The target is ArsD from Eubacterium, the trans-acting repressor of the arsenical resistance operon, and the sequence used may cover only one domain of the protein. Its binding site combines a helical stretch, a strand and the adjoining loops.

Target sequence: MKDETKFEIYEPARMTNEQKEQLRKITPLLDALIERDYSISIFNFATDEEEFLDHPIIGQALIMEGEGLLPITLINGEVKRMGTFPNNAEIGEWLQLNSEELLDILKVFREESGVGCSCGTCC

The binder is a nanobody of 122 residues, with this starting sequence: QVQLQESGGGLVQAGGSLRLSCAASGTTLSIYSMGWYRQAPGKERELVAGITTDGGTRYADSVKGRFTISRDNAKNTVYLQMNSLKPEDTAVYYCAVILWSGGTERIIPLYWGQGTQVTVSS

Predicted complex (target, then binder):
């Protein structure tokens, strides 16, 4: 059972190719953290419009700059990053994961062993 | 709804000091970065000082060493201490909730107070 550090990302509805690649790099860690009952919330403007518009900071940022300030990352309600996604090291730091925990979490998402072991000689 | 109200402005002679206060209602300021802006007659509103939730600060070059931004989260209030005032500091001063994570990133004002007049006579 972990302390309730709330990690939130507010994503743009339309992402650049660079933003898509940044998200791809952190998705395995975020999924692993969700599996381990960390408080991880990821909102997308295309599907979660109410969460954006009702938020005093995110909603006002949309009024002022449109999606141009997204993605925005908050830790316990405090803005920690805007305009880009965080990397795995930043996420680990903000959630107070040590290096061993981070590596163990990332290893859980490796491919299963034994892939391609259907050949006649190895079975 | 975020509501901000400045106080502490007024008329002061050059070389004097003033302390501006910004109180909030409808929200708790401790989780927001905050800024003081000013707008002199005929000029654009400019950032004077900013403060992050962690106490990091940024100042306009024209006020460094003379002005100090601070926050008192227990009182839900942000302050601007203005020392060694000059006639060039004459402006309406605005408190703002700002989007800023500290460092060199762009600072975006999101909510404004009503403003308080500071007039520095020679």
């Amino acid at each position: 059972m972990k302390d309730e550090t709330k990690f939130e990302i507010y994503e743009p509805a339309r992402m650049t190719n660079e933003q898509k690649e940044q998200l791809r790099k952190i998705t395995p860690l975020l999924d692993a953290l969700i599996e381990r009952d960390y408080s991880i919330s990821i909102f997308n403007f295309a599907t979660d419009e109410e969460e954006f518009l009702d938020h005093p900071i995110i909603g006002q940022a949309l009024i002022m700059e449109g999606e141009g300030l997204l993605p925005i990352t908050l830790i316990n309600g405090e803005v920690k990053r805007m305009g880009t996604f965080p990397n795995n090291a930043e996420i680990g730091e903000w959630l107070q994961l040590n290096s061993e925990e981070l590596l163990d979490i990332l290893k859980v998402f490796r491919e299963e062993s034994g892939v391609g072991c259907s050949c006649g000689t190895c079975c | 709804q975020v509501q901000l109200q400045e106080s502490g402005g007024g008329l002061v002679q050059a070389g004097g000091s003033l302390r501006l206060s910004c109180a909030a209602s409808g929200t708790t300021l401790s989780i927001y970065s905050m800024g003081w802006y000013r707008q002199a007659p005929g000029k654009e509103r400019e950032l004077v000082a900013g403060i992050t939730t962690d106490g990091g600060t940024r100042y306009a070059d024209s006020v460094k060493g003379r002005f100090t931004i601070s926050r008192d989260n227990a009182k839900n209030t942000v302050y601007l201490q203005m020392n060694s005032l000059k006639p060039e500091d004459t402006a309406v001063y605005y408190c703002a909730v700002i989007l800023w994570s500290g460092g060199t990133e762009r600072i975006i004002p999101l909510y404004w107070g009503q403003g308080t007049q500071v007039t520095v006579s020679s």

Numbering runs sequentially along each chain and follows no antibody scheme. All structures and outcomes here come from a model, so they are predictions of binding and not measurements. Each mutant is compared with the parent sequence, the best design up to that point, and every replacement is made in the binder.

The first mutant has phenylalanine in place of Tyr32 and tryptophan in place of Leu110. Tyr32, in CDR1, rests on the target's Ile57. Leu110, in CDR3, lies against target Ile57 and Gln60 and makes a backbone hydrogen bond to the latter. Predicted binding is much weaker, and the model finds no reliable arrangement of the complex. The indole may be too bulky for the helix surface, although the lost tyrosine hydroxyl could also contribute.

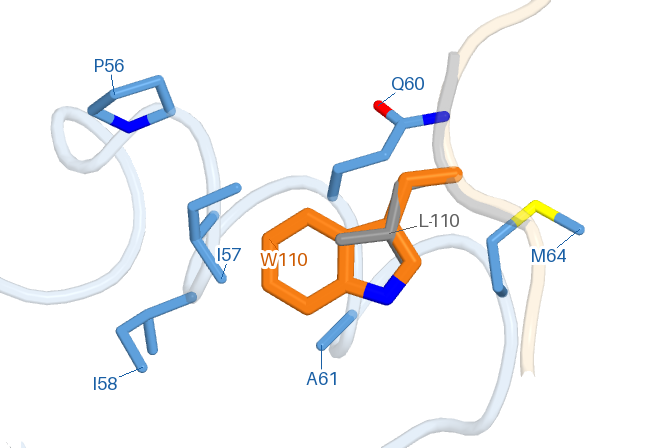
Tryptophan in place of Leu110, overlaid on the parent pose near target Ile57, Gln60, Ala61 and Met64, with the old side chain gray, the new one orange and target residues blue. These views use one predicted model apiece and draw its polar contacts as dashes; the discussion ignores those that don't recur across predictions.

Valine in place of Ile108 shortens a CDR3 side chain that contacts the target's Leu69. The predicted effect is essentially neutral, and the parent sequence stays. Val108 still reaches Leu69, and both it and the binder's Arg106 now touch target Met82. Either branched hydrophobic residue appears adequate here.

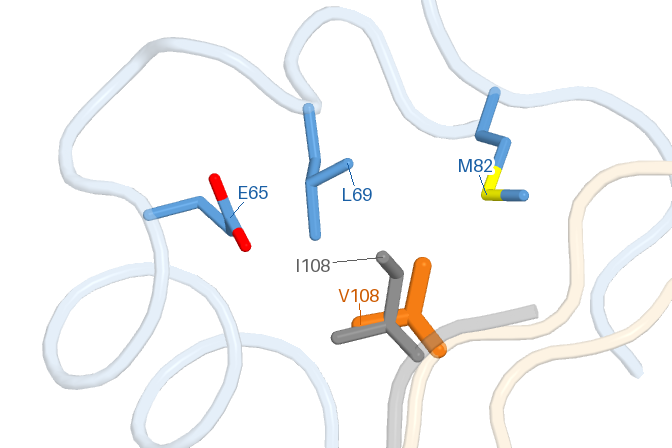
Valine in place of Ile108, with target Glu65, Leu69 and Met82.

Tyr111 of CDR3 lies against the target's Pro56 and Gln60 and hydrogen bonds to the Pro56 backbone. With aspartate in its place, the nanobody is predicted to bind worse. Its position on the target becomes uncertain. A short carboxylate probably can neither cover the proline ring nor donate a hydrogen bond to its carbonyl.

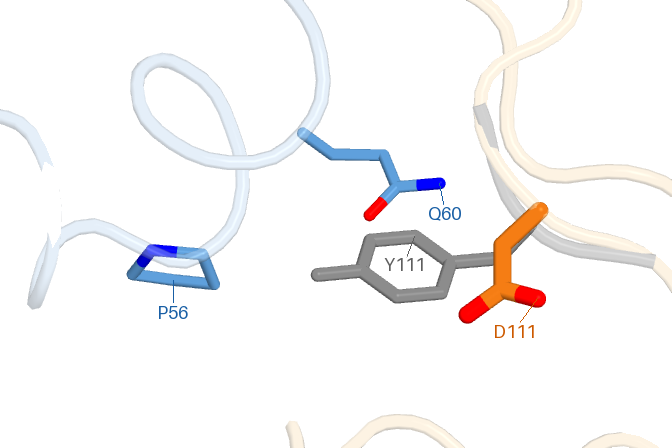
Aspartate in place of Tyr111, overlaid on the parent pose beside target Pro56 and Gln60.

The next mutant carries only lysine in place of Leu110, the residue seated on target Ile57 and Gln60. This is predicted to diminish binding sharply, leaving no dependable model of the complex. Because the replacement stands alone, it shows that position 110 is sensitive in its own right. A likely cost is putting a charge where leucine covers a nonpolar patch.

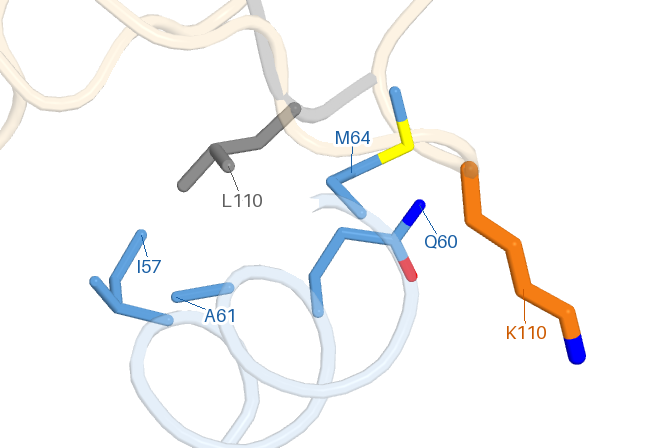
Lysine in place of Leu110, overlaid on the parent pose among target Ile57, Gln60, Ala61 and Met64.

Glutamine in place of Tyr32 is combined with glutamate in place of Leu110, changing both residues that contact the target's Ile57. The predicted effect is strongly negative, and no binding mode emerges with confidence. Together with the lysine result, this suggests that position 110 suits neither charge, though the share due to Gln32 is unknown.

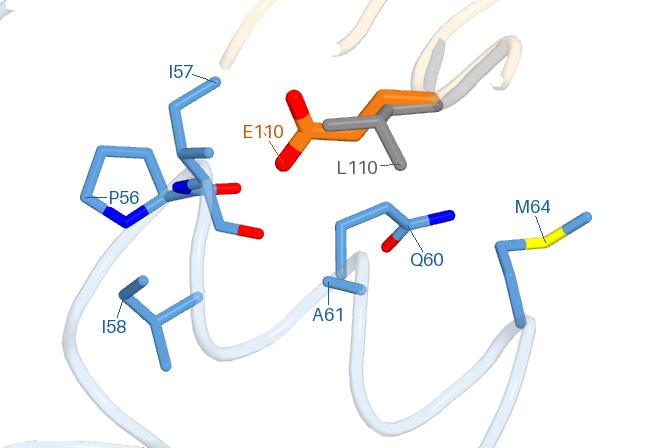
Glutamate in place of Leu110, overlaid on the parent pose near target Ile57, Gln60, Ala61 and Met64.

Another mutant has asparagine in place of Tyr32, which rests on target Ile57, and serine in place of the binder's Gly56, a CDR2 residue with no persistent target contact. It is predicted to bind better and becomes the parent sequence. Asn32 only grazes Ile57 and Ser56 makes no lasting contact, while the binder's Ile31 gains a contact with target Glu78. The smaller residue at 32 may let CDR1 settle toward the strand, but neither replacement can be credited separately.

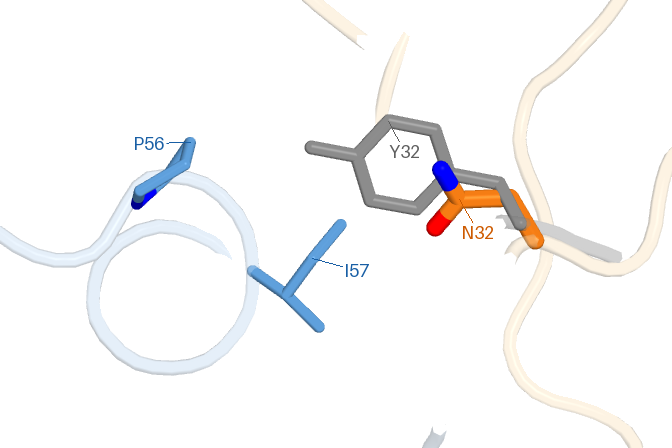
Asparagine in place of Tyr32, with target Pro56 and Ile57.

In CDR3, Arg106 forms a salt bridge with the target's Glu65, and Tyr111 hydrogen bonds to the backbone of target Pro56. Glutamate in place of Arg106, with phenylalanine in place of Tyr111, is predicted to be highly deleterious. The model cannot place the nanobody reliably. Glutamate would face a like charge and phenylalanine lacks the hydroxyl, so either could be responsible.

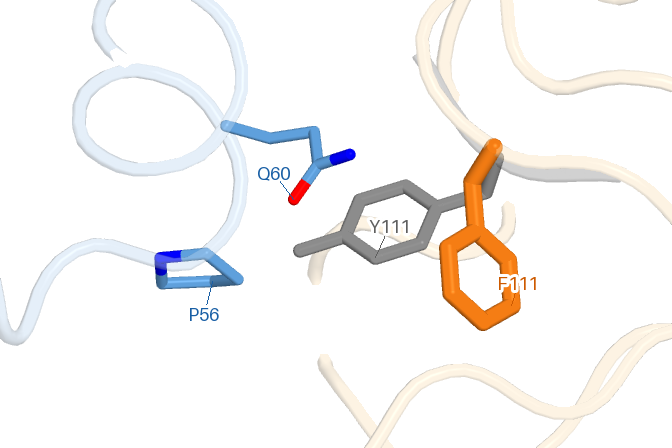
Phenylalanine in place of Tyr111, overlaid on the parent pose beside target Pro56 and Gln60.

Threonine in place of Ile31 alters a CDR1 residue lying on target Gly77 and Glu78, and lysine in place of Arg106 alters the partner of target Glu65. Together they make predicted binding far weaker, with no well-defined complex. Threonine offers less nonpolar surface, and lysine lacks arginine's reach and broad hydrogen-bonding group. Keeping the positive charge is not enough to rescue this pair.

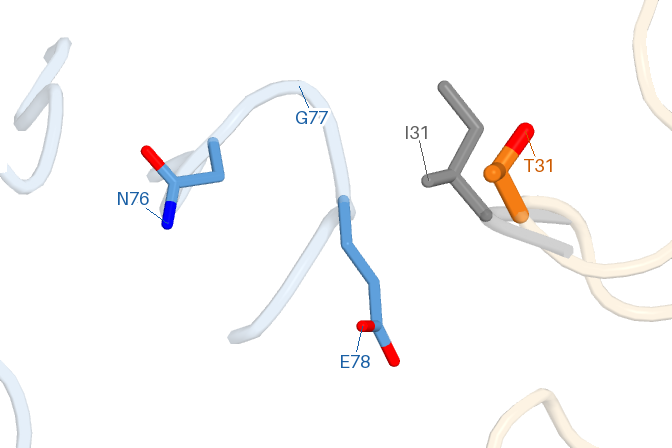
Threonine in place of Ile31, overlaid on the parent pose near target Asn76, Gly77 and Glu78.

The following mutant pairs leucine in place of Val97, which only brushes target Ile57 from CDR3, with valine in place of Ile108, which now contacts target Glu65 and Leu69. The pair is predicted to boost binding, and both replacements enter the parent sequence. Leu97 sits firmly against Ile57, while Val108 keeps only Leu69. Since Val108 alone is neutral in the earlier background, the longer reach of leucine is the likelier source of the gain.

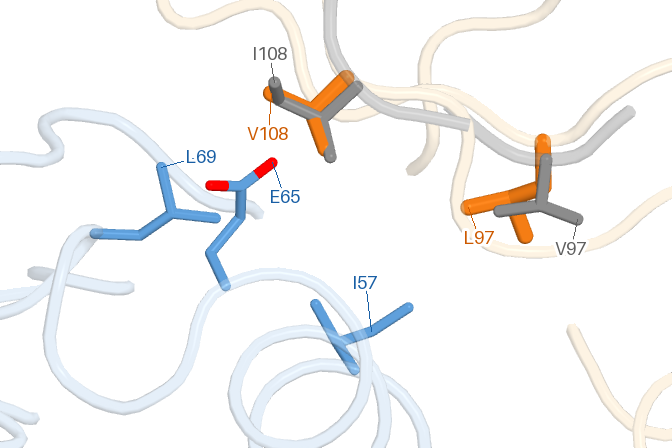
Leucine in place of Val97 and valine in place of Ile108, with target Ile57, Glu65 and Leu69.

In CDR1, Ser30 has no regular contact with the target, whereas Ile31 lies on its Gly77 and Glu78. For arginine in place of Ser30 with phenylalanine in place of Ile31, predicted binding is weaker. Arg30 finds no stable partner, and Phe31 retains Glu78 but loses Gly77. The ring may fit this surface less well than isoleucine does.

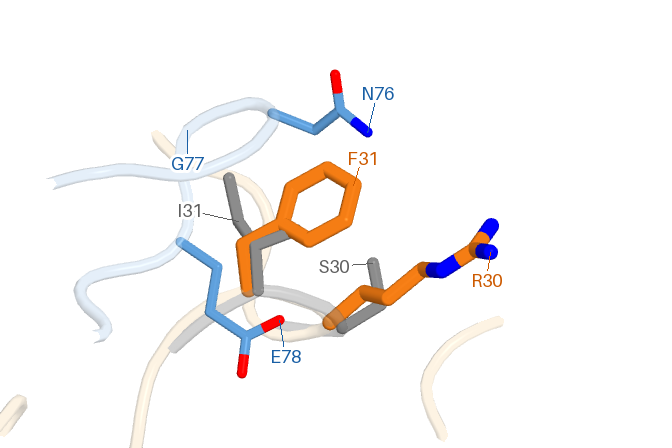
Arginine in place of Ser30 and phenylalanine in place of Ile31, with target Asn76, Gly77 and Glu78.

Phenylalanine in place of Ile31 is then made alone, at the same contact with target Gly77 and Glu78. The predicted effect is negative, so Arg30 is not needed for a loss. This time Phe31 touches both target residues, and the contacts do not explain the result. Side-chain shape may matter more than hydrophobicity alone.

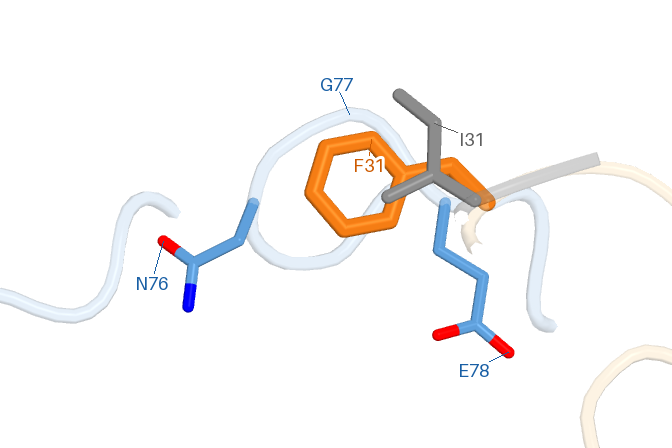
Phenylalanine in place of Ile31, with target Asn76, Gly77 and Glu78.

Leu110 now covers target Ile57, Gln60 and Ala61, while Tyr111 contacts target Gln60 and bonds to the Pro56 backbone. A mutant with phenylalanine in place of Leu110 and tryptophan in place of Tyr111 is predicted to bind much worse. Its placement is unreliable. Adjacent enlarged side chains may crowd the helix, and tryptophan cannot put a hydrogen-bond donor where tyrosine does.

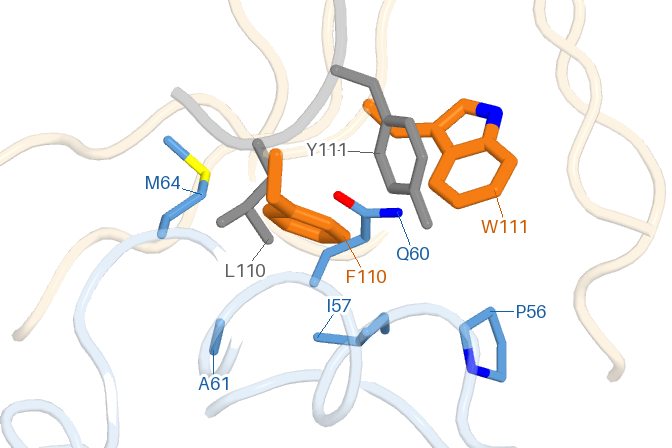
Phenylalanine in place of Leu110 and tryptophan in place of Tyr111, with target Pro56, Ile57, Gln60, Ala61 and Met64.

Proline in place of Ser101 changes a CDR3 residue that touches the target's Met82. The replacement is predicted to be beneficial and is carried into the parent sequence. Pro101 extends the contact along the target strand to Val79, Lys80 and Arg81 while keeping Met82. Its ring probably supplies nonpolar surface and may also stiffen the loop in a suitable shape.

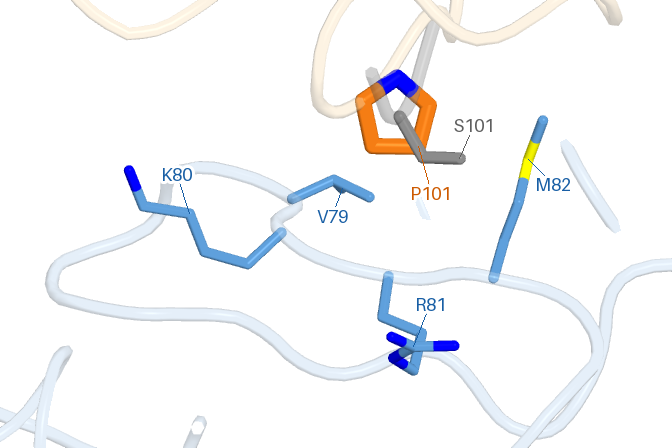
Proline in place of Ser101, with target Val79, Lys80, Arg81 and Met82.

Thr53, in CDR2, contacts and hydrogen bonds to target Glu78, and Tyr111 engages target Pro56 and Gln60. With asparagine in place of Thr53 and threonine in place of Tyr111, the predicted effect is strongly negative. Asn53 preserves the interactions with Glu78, but Thr111 loses Pro56 and scarcely reaches Gln60. The binder's Leu97 and Leu110 also lose contact with target Ile57. This pattern suggests that tyrosine anchors the loop to the helix, although Asn53 is not tested alone.

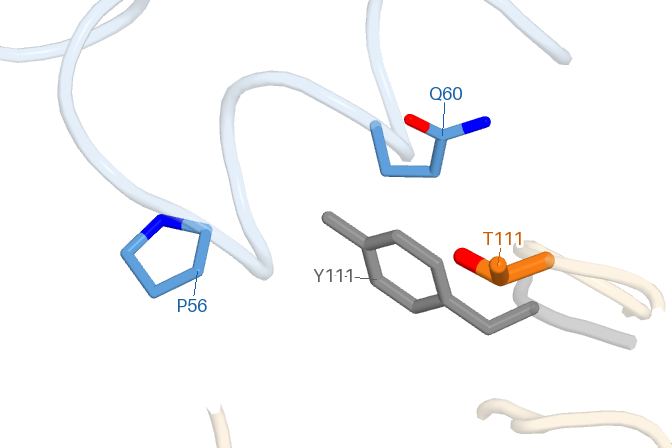
Threonine in place of Tyr111, with target Pro56 and Gln60.

Proline in place of Leu99 is joined by leucine in place of Arg106. In CDR3, Leu99 lies on target Val79 and Met82, and Arg106 pairs with target Glu65 while touching Met82. Predicted binding is far weaker, and the model settles on no trustworthy complex. Leucine cannot form the salt bridge, and proline may shorten the hydrophobic contact or distort the loop.

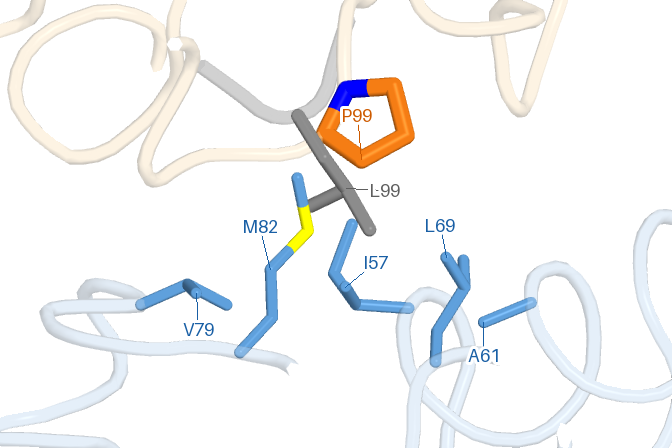
Proline in place of Leu99, overlaid on the parent pose near target Ile57, Leu69, Val79 and Met82.

A further mutant has leucine in place of Ile31, on target Gly77 and Glu78, and asparagine in place of Leu99, on target Val79 and Met82. These are predicted to diminish binding greatly, and the binding mode is unresolved. An amide is plausibly a poor partner for valine and methionine, but the altered branching at position 31 may also count.

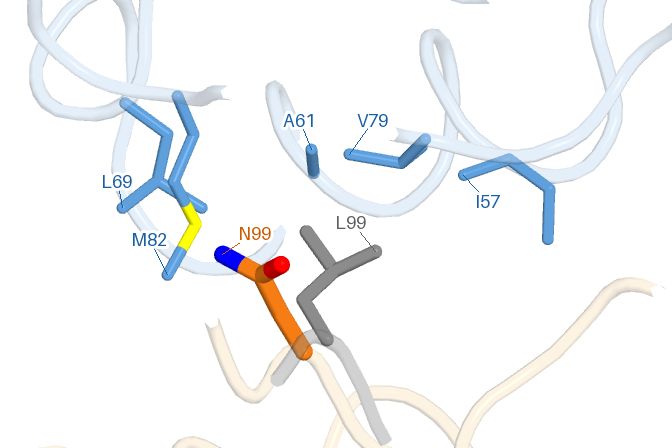
Asparagine in place of Leu99, overlaid on the parent pose near target Ile57, Leu69, Val79 and Met82.

Pro109 of CDR3 is at the edge of contact with target Met64, beside Leu110 on target Ile57, Gln60 and Ala61. Isoleucine in place of Pro109 with glycine in place of Leu110 is predicted to be severely deleterious. Ile109 just reaches Ala61, and Gly110 only skims leucine's former partners. The binder's Leu99 gains target Ile57 and Ala61, and its Val108 gains Met82, without compensating. The missing leucine side chain and a more flexible backbone are both plausible causes.

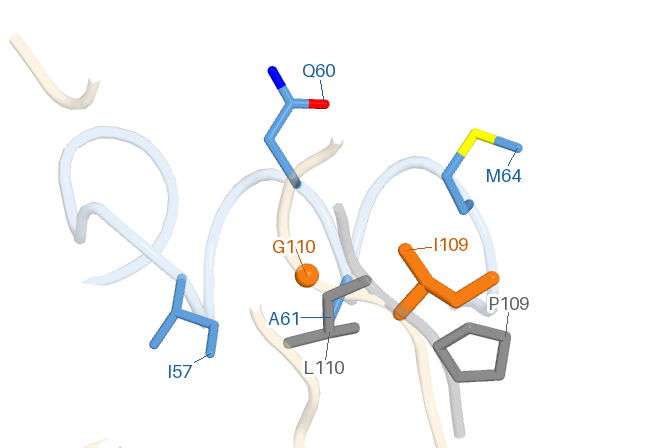
Isoleucine in place of Pro109 and glycine in place of Leu110, with target Ile57, Gln60, Ala61 and Met64.

Lysine in place of Thr53 changes the CDR2 residue that hydrogen bonds to the target's Glu78. This mutant is predicted to bind far worse. Lys53 does form a salt bridge with Glu78, but the original hydrogen bond is gone and the binder's Tyr111 no longer lies against target Pro56. The long side chain may shift the whole nanobody, so a complementary charge need not be an improvement.

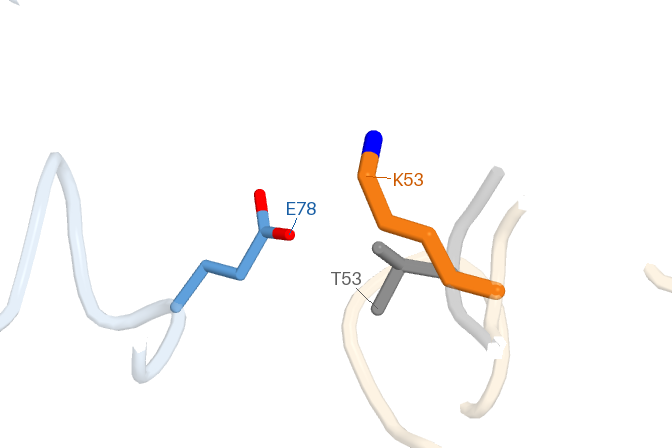
Lysine in place of Thr53, with target Glu78.

The best design overall carries Asn32, Ser56, Leu97, Pro101 and Val108. Its predicted binding is much stronger than that of the starting nanobody, and its interface is modelled with confidence.

Final sequence: QVQLQESGGGLVQAGGSLRLSCAASGTTLSINSMGWYRQAPGKERELVAGITTDGSTRYADSVKGRFTISRDNAKNTVYLQMNSLKPEDTAVYYCALILWPGGTERIVPLYWGQGTQVTVSS

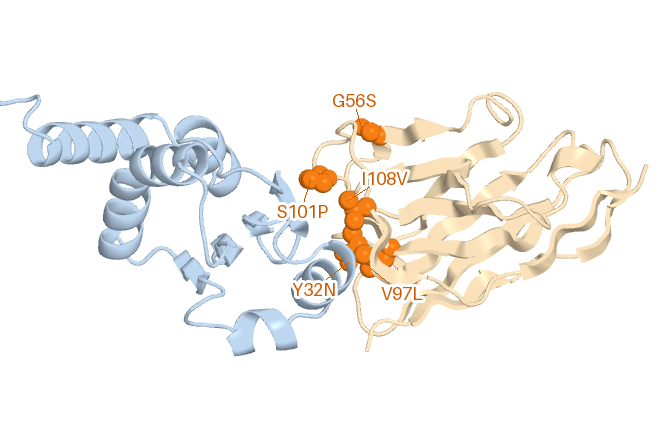
The final complex, with the target pale blue, the binder pale orange and side chains that differ from the start as orange spheres.

For this target, the predictions favor closely fitted nonpolar side chains, mostly from CDR3, supported by specific polar contacts. Along the target helix, they favor binder Leu97 on Ile57, Leu110 across Ile57, Gln60 and Ala61, and Tyr111 for both its ring and its hydrogen bond to the Pro56 backbone. Along the target strand and neighboring loop, they favor binder Leu99 on Val79 and Met82, Pro101 from Val79 to Met82, and Ile31 on Gly77 and Glu78. Valine or isoleucine at binder position 108 serves for target Leu69. The target's Glu78 is suited by a short hydrogen-bonding partner such as Thr53, and its Glu65 by Arg106.

The clearest things to avoid, each predicted to weaken binding alone, are lysine at binder position 53 or 110, aspartate at 111 and phenylalanine at 31. Aromatic residues, glutamate or glycine at 110, other residues at 111, and any tested replacement of Leu99 or Arg106 also fare poorly, though that evidence comes only from paired replacements.